Side-chain changes in a nanobody against a RimJ/RimL acetyltransferase

The surface covered by the binder combined a helical face bearing tryptophan, methionine and lysines, a loop rich in hydrophobic side chains, a pair of arginines and a patch of β-sheet. It belonged to the target, a RimJ/RimL family protein N-acetyltransferase from Lachnospiraceae. The binder was a nanobody (VHH) of 122 residues.

Target sequence: MNHNFVAENDKIRIKPMTDEESEQYRLLRNRKDNAPFFFTSITITKEMQRKWFEKYLCDDSQLMFSIYEKATDAFIGGVSIYGVNTKKGEAEVGRIIIDKEIASGKYYGAQSIELVSEVAKNELGLKSLYASIYSSNIPSLKAFRDAGYKDEEIKDNITKVRIEL

Starting nanobody sequence: EVQVVESGGGLVQPGGSLRLSCAASGFSFTNLNDAMGWYRQAPGNQHERVAIILNFGFTDYPDSVKGRFTISRDNAKNTGYLQMNSLKSEDTAVYYCATSRDFTNPGSVVYWGQGTQVTVSS

A model of the two together, with the target as the first chain:
Amino acid sequence: MNHNFVAENDKIRIKPMTDEESEQYRLLRNRKDNAPFFFTSITITKEMQRKWFEKYLCDDSQLMFSIYEKATDAFIGGVSIYGVNTKKGEAEVGRIIIDKEIASGKYYGAQSIELVSEVAKNELGLKSLYASIYSSNIPSLKAFRDAGYKDEEIKDNITKVRIEL
Amino acid sequence: EVQVVESGGGLVQPGGSLRLSCAASGFSFTNLNDAMGWYRQAPGNQHERVAIILNFGFTDYPDSVKGRFTISRDNAKNTGYLQMNSLKSEDTAVYYCATSRDFTNPGSVVYWGQGTQVTVSS
């Protein structure tokens, strides 16, 4: 959706993703080191990203955020709240991509999840957030657990995590 | 629980046609980021992507099937389809439906069906 939510801590800030930043995100998403799973063998083209972004701006169920490192003012990736269900008061967190060349070892994944969780609570009034993660994706599981998410269900190599807000 | 079930496989002569169906349950194809794809695996080969469709109607095919195969979906029925025309013996494989709630996220969970056999033989 077209939104204006921002959040920050002492290291990073999140802001609404712009069309220009969606291109930077697409380039990060298409890197081989960010596509460890079979379905992601699809390269996202500029045309695919532009068509998606046009519809995204009109889709009230999704928020995309750009992540900036404050010390350098550098774009370092993206994160999203999506599948927003105002009736149930819940949404999914994901689309977390951090530029490993810039941010390796800095724990910005967990911090980004914390910041979007704050937006979900304070700006969206949601009751909970969840994510479904391959149980073999140890870095992603660690990032969510460090952000205070708890295991809800583990089945068929998929761990579902949740935080109550 | 998310489940994906393929149907419509069978035996067909070269030049024939089949229509595969992919029924999803435990989620809905209503999200902008939803993607569905068809993959195939012949004995001794790796998985090959044969079609993908995105919620906003973008489709992609490898050259091996382009112009012969058409992916479509009916979001109201939570069902995708693969229309396979002008079938060749090299199209013989197990065909798998795969779905993702978020094609934009390379770490997103992909849900696979158990597969349906397609045999093209004279």

Structures and outcomes alike were computed rather than measured, with each effect judged by comparing predicted interfaces. Numbering ran sequentially along each chain and followed no antibody scheme. Each mutant was made from, and compared with, the best design so far, called the incumbent.

1. The change Y111E replaced a CDR3 tyrosine that lay against target I158. The variant showed unchanged predicted binding and was not kept. The glutamate found no steady partner, and binder V109 and V110 lost contact with target I133 and F39, respectively, while binder L54 reached target M48. The tyrosine apparently contributed little that could not be made up elsewhere.

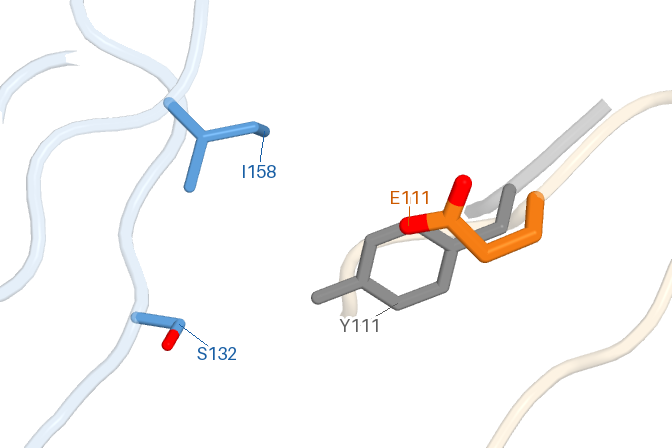
Y111E near target S132 and I158, with the old side chain in gray, the new one in orange and target residues in blue. Dashes in these pictures mark polar contacts in a single prediction; some don't hold up in repeat predictions, and the text doesn't count them.

2. F58Y added a hydroxyl to a CDR2 ring that rested on target M48. Predicted binding after the change was on par with that of the incumbent, which stayed. The tyrosine still met M48, although binder F56 lost contact with target K51. Either ring seemed able to cover the methionine.

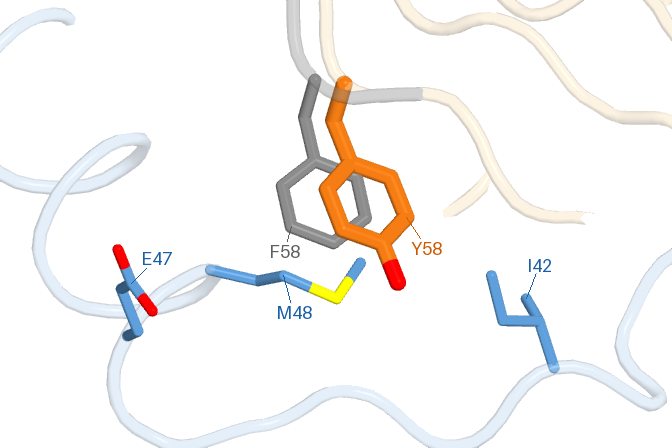
F58Y with target I42, E47 and M48.

3. I52V shortened a CDR2 side chain that touched F39 and I42 in the target's hydrophobic loop. The complex was modelled to be about as tight as the incumbent's, and isoleucine was retained. Valine reached only I42, suggesting that the contact from this position to F39 was dispensable.

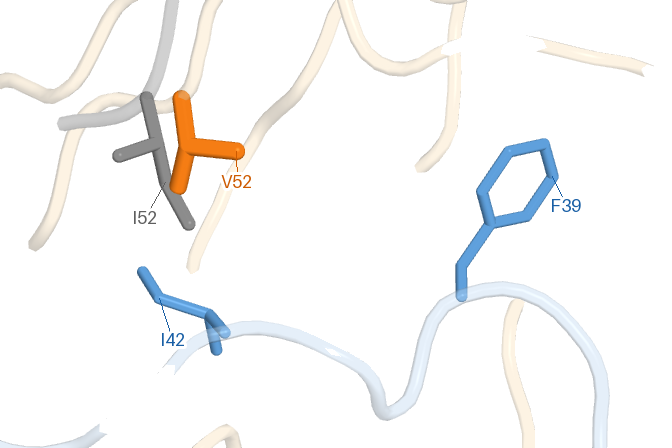
I52V with target F39 and I42.

4. N33D put a charge on a CDR1 residue that lay against target W52 and hydrogen-bonded to it, Q62 and R95. The mutant showed essentially unchanged predicted binding and was set aside. Aspartate kept the bonds to W52 and Q62 and formed a salt bridge with R95. The cost of stripping water from a carboxylate may have offset that attraction.

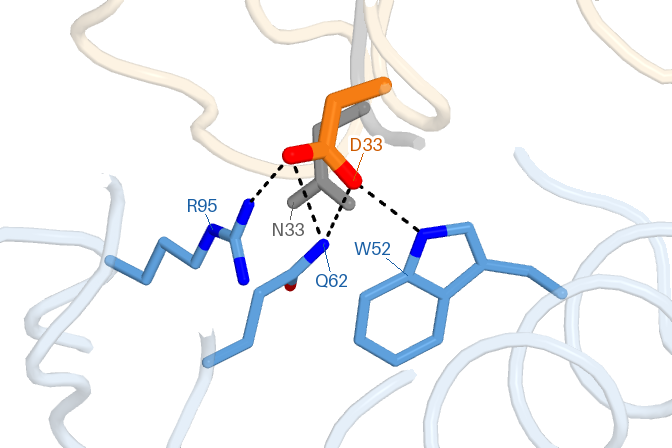
N33D with target W52, Q62 and R95.

5. S100R placed a long, charged side chain where a CDR3 serine had touched target F39. Computed binding afterward was level with that of the incumbent, so serine stayed. The arginine only grazed target T40, and was probably flexible enough to be accommodated without adding anything.

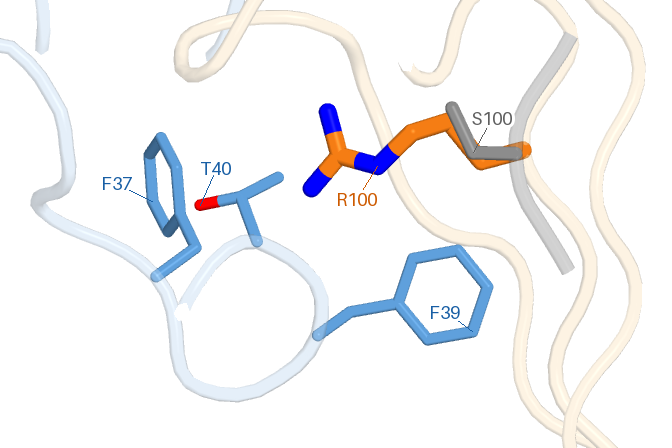
S100R with target F37, F39 and T40.

6. F103L removed a CDR3 ring that lay against target I44 and W52, at a position with a backbone hydrogen bond to target R29. The complex was predicted to be far tighter, and this mutant became the incumbent. The leucine merely brushed target T40, S41 and I42, so its own contacts did not explain the gain. However, binder T104 now settled against target I42 and I44, and binder Y39, in the framework, hydrogen-bonded to the backbone of T40. Removing the ring may have let these residues seat better, outweighing contacts lost by binder N33 and F56.

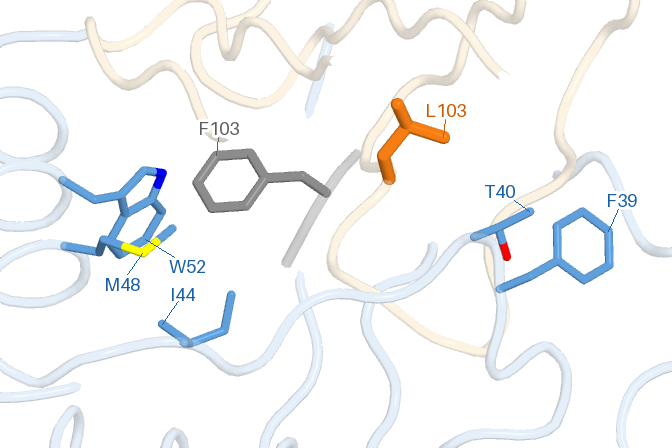
F103L with target F39, T40, I44, M48 and W52.

7. N33Q lengthened the CDR1 amide, which now hydrogen-bonded to target W52 and touched both W52 and R95. The variant showed no appreciable difference in predicted binding, and asparagine remained. Glutamine preserved these contacts and added a hydrogen bond to R95, while binder D102 paired with target R29. The cost of ordering a longer side chain may have absorbed the benefit.

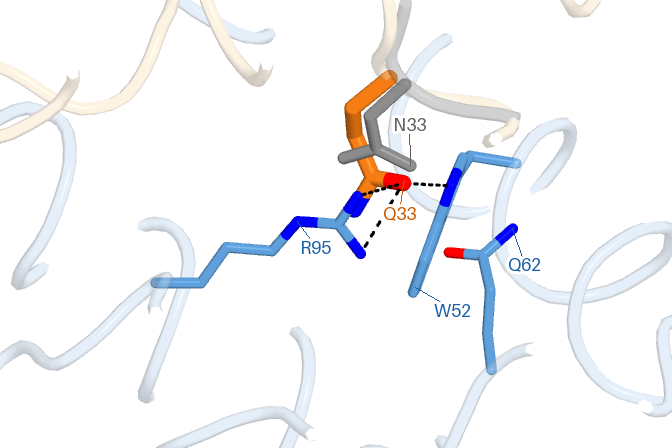
N33Q with target W52, Q62 and R95.

8. S28T and L54F were made together. S28, in CDR1, had no steady target contact, and L54, in CDR2, only skimmed target I42 and M48. Predicted binding after these changes was better than that of the incumbent, and both were carried forward. T28 still had no partner, whereas F54 lay against M48. Binder F56 regained target K51, binder D60 met target I42, and binder D102 formed a salt bridge with target R29. Fuller coverage of the methionine was a plausible cause, but neither change was tested alone.

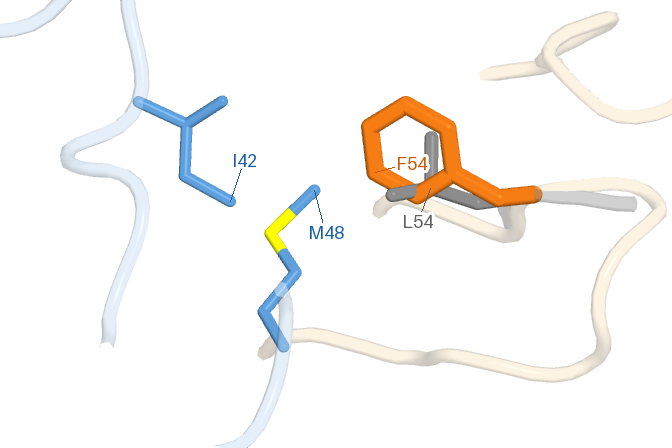
L54F with target I42 and M48.

9. L32P replaced a CDR1 leucine that leaned on the target's helical residues K55 and Y56. The complex was computed to be far less tight than the incumbent's, and the change was rejected. Proline touched target D59 instead, and the salt bridge from binder D102 to target R29 was among the contacts lost. Proline probably lacked the reach of leucine, and its ring may also have constrained the loop.

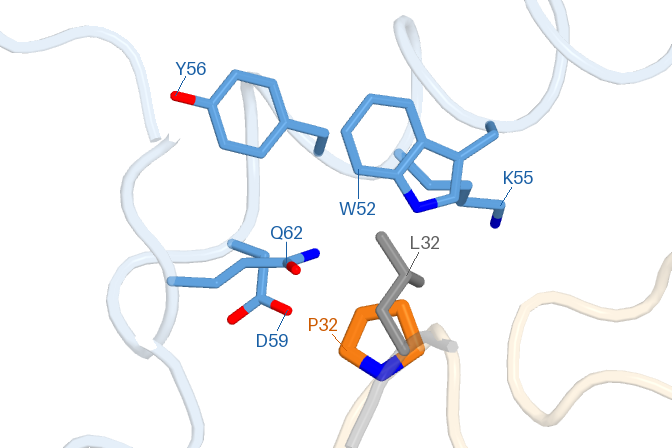
L32P with target W52, K55, Y56, D59 and Q62.

10. F56S exchanged a CDR2 ring spanning target M48, K51 and W52 for a small polar group. The mutant showed reduced predicted binding and was dropped. Serine made only a backbone hydrogen bond with target K55, and neighbouring binder F54 lost its hold on M48. The helical face appeared to need a broad nonpolar partner here.

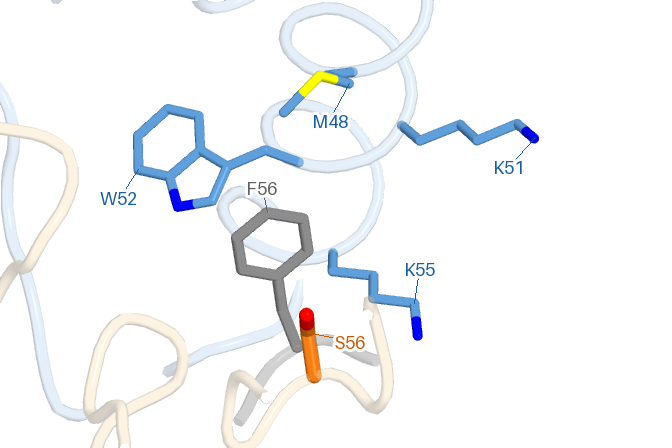
F56S with target M48, K51, W52 and K55.

11. T104Q altered a CDR3 threonine that hydrogen-bonded to target R29 and nestled against I42 and I44. Modelled binding afterward was worse than that of the incumbent, so threonine stayed. Glutamine had a backbone hydrogen bond to R29 but touched neither isoleucine. A compact residue probably fitted better between the arginine and the hydrophobic loop than a long amide did.

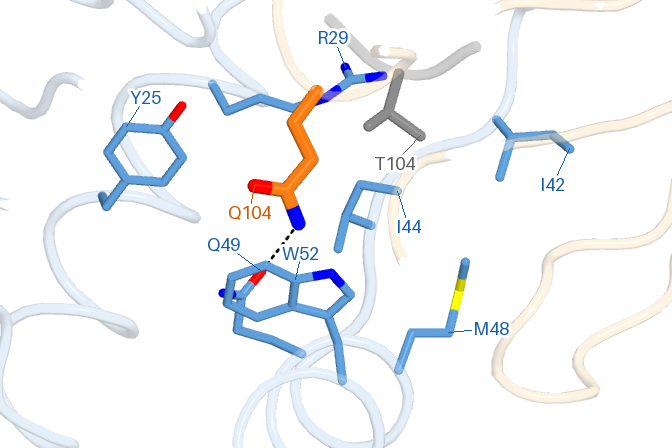
T104Q with target residues including R29, I42 and I44.

12. N105D turned a CDR3 amide resting on target R29 into a carboxylate. The complex was predicted to be tighter, and the mutant became the incumbent. Aspartate touched both target R29 and R95, and binder N33 recovered its hydrogen bond to target Q62. A negative charge likely suited the two arginines, although D105 itself formed no salt bridge.

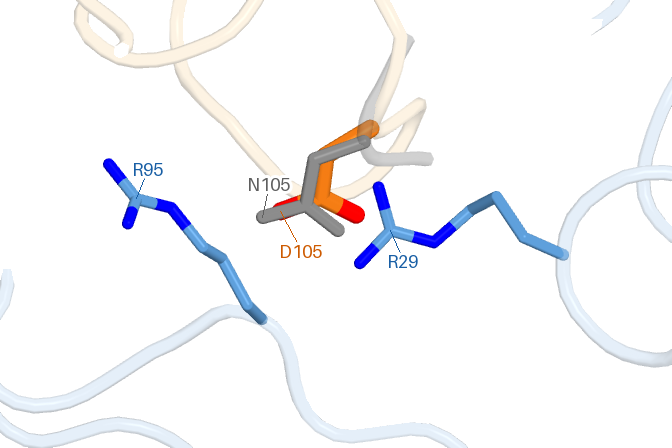
N105D with target R29 and R95.

13. G107A added a methyl group to a CDR3 glycine in marginal contact with target S132. The variant showed about the same predicted binding and was not adopted. Alanine only grazed target Y134 and N137. Binder T104 gained contact with target M48, while both it and binder D102 lost their polar links to target R29. There seemed to be room for the methyl but little for it to grip.

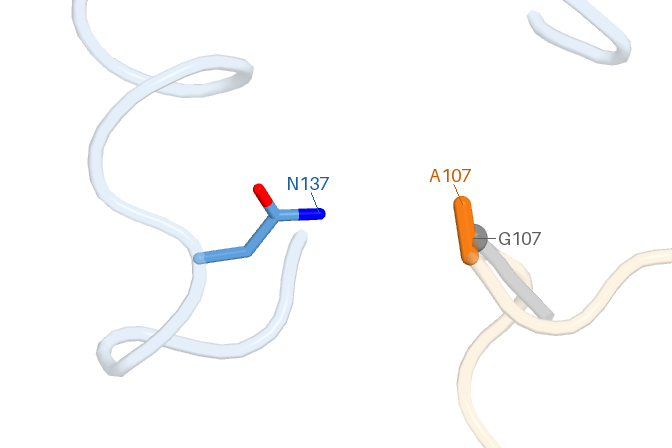
G107A with target N137.

14. L32P was combined with T104S. The CDR1 leucine by now touched target W52, K55, Y56 and D59, while the CDR3 threonine bonded to target R29 and lay against I44. Predicted binding after the pair was far worse than that of the incumbent, and neither was kept. Serine preserved both of the threonine's contacts, whereas proline met only target D59 and Q62. This pattern, together with mutant 9, pointed to proline as the likelier cause.

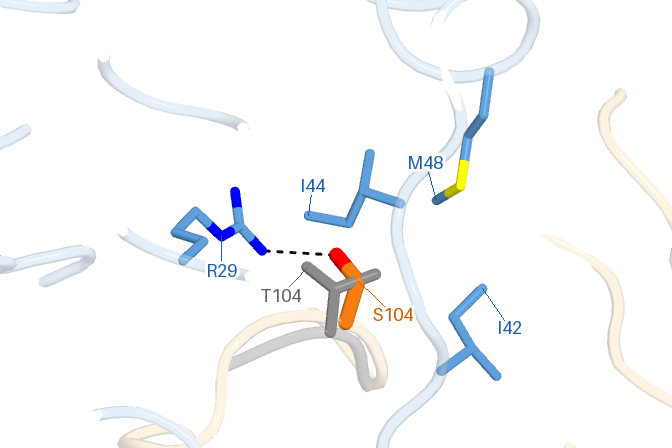
T104S with target R29, I42, I44 and M48.

15. L32P was then made alone, removing the same leucine from target W52, K55, Y56 and D59. The complex was modelled to be far less tight than the incumbent's, and leucine was retained. Proline again reached only D59 and Q62, and hydrogen bonds from binder N33, G57 and R101 to target Q62, K51 and R95, respectively, disappeared. Proline thus sufficed for a large loss, probably by unseating CDR1, and the effect of T104S remained unresolved.

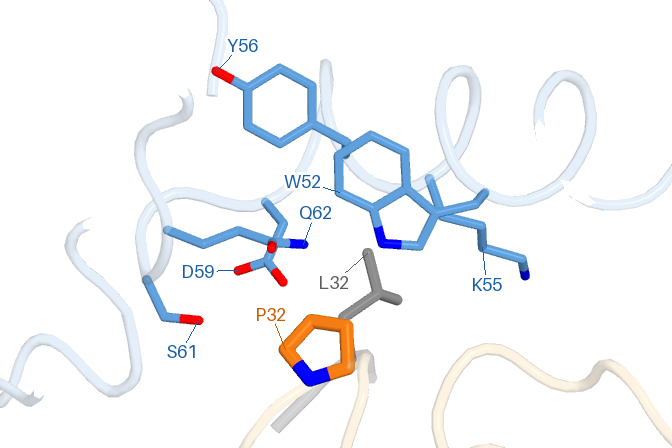
L32P with target W52, K55, Y56, D59, S61 and Q62.

16. N33P was paired with V109I. In CDR1, N33 hydrogen-bonded to target W52 and Q62 and touched R95; in CDR3, V109 sat on the target's strand residues S132, I133, Y134 and I158. The mutant showed greatly reduced predicted binding and was discarded. Isoleucine kept the valine's partners, but proline rested on W52 without hydrogen bonds. The nanobody shifted, and its L32 left target W52, K55 and Y56. Disruption of CDR1 seemed the likelier explanation, though the changes were not separated.

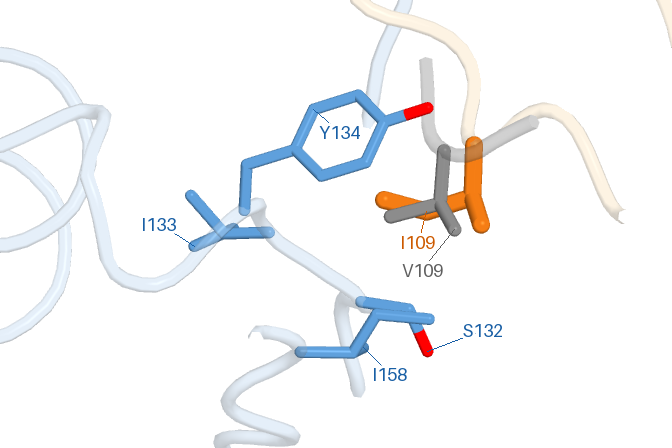
V109I with target S132, I133, Y134 and I158.

17. N33G and Y111L removed the CDR1 amide bonded to target W52 and Q62 and the CDR3 ring lying on target I158. Computed binding afterward was far worse than that of the incumbent, which stood. Both new residues made only glancing contacts, and the nanobody shifted, its framework Y39 and H47 losing their packing against target T40 and F39. Since Y111E had been tolerated in the starting design, suspicion fell on the glycine, which had no side chain for hydrogen bonding, but it was not tested alone.

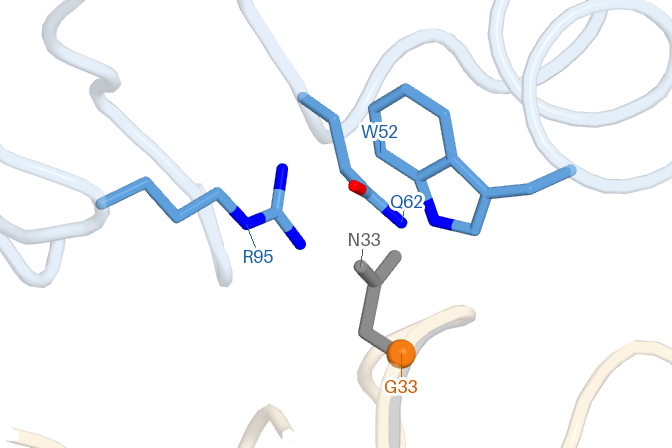
N33G with target W52, Q62 and R95.

The best design overall was mutant 12, carrying S28T, L54F, F103L and N105D. It was predicted to bind far better than the starting nanobody, and its interface was modelled with confidence.

Final sequence: EVQVVESGGGLVQPGGSLRLSCAASGFTFTNLNDAMGWYRQAPGNQHERVAIIFNFGFTDYPDSVKGRFTISRDNAKNTGYLQMNSLKSEDTAVYYCATSRDLTDPGSVVYWGQGTQVTVSS

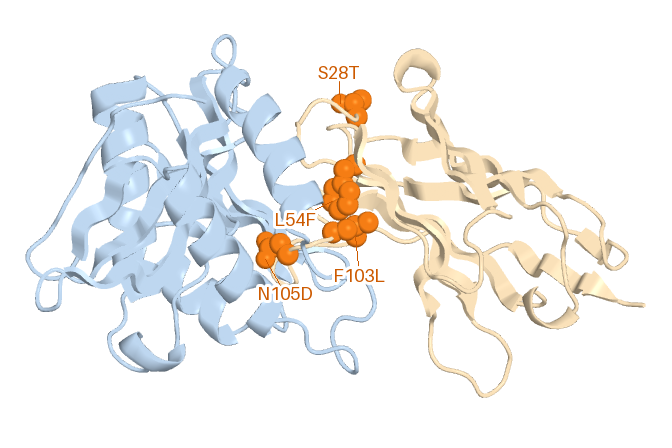
The final complex, with the target in pale blue, the binder in pale orange and side chains that differ from the start as orange spheres.

On the target's helical face, the predictions favored nonpolar cover: leucine at binder position 32, phenylalanine at 56, either phenylalanine or tyrosine at 58, and probably phenylalanine at 54. Binder position 33 appeared to need a hydrogen-bonding side chain facing target W52, with asparagine, aspartate and glutamine performing alike. Near target R29 and R95, the preferred design offered acidic D102 and D105, beside a compact T104 and leucine rather than phenylalanine at 103. The binder's framework Y39, H47 and W112 covered target F39, and its aliphatic V109 lay on the sheet.

The predictions disfavored proline at binder position 32, serine at 56, glutamine at 104 and, on the evidence of paired changes only, proline or glycine at 33. The single changes tried at 52, 100, 107 and 111 made little difference. Overall, they favored hydrophobic side chains sized to their sites, an intact polar anchor in CDR1, and negative charge beside the target's arginines.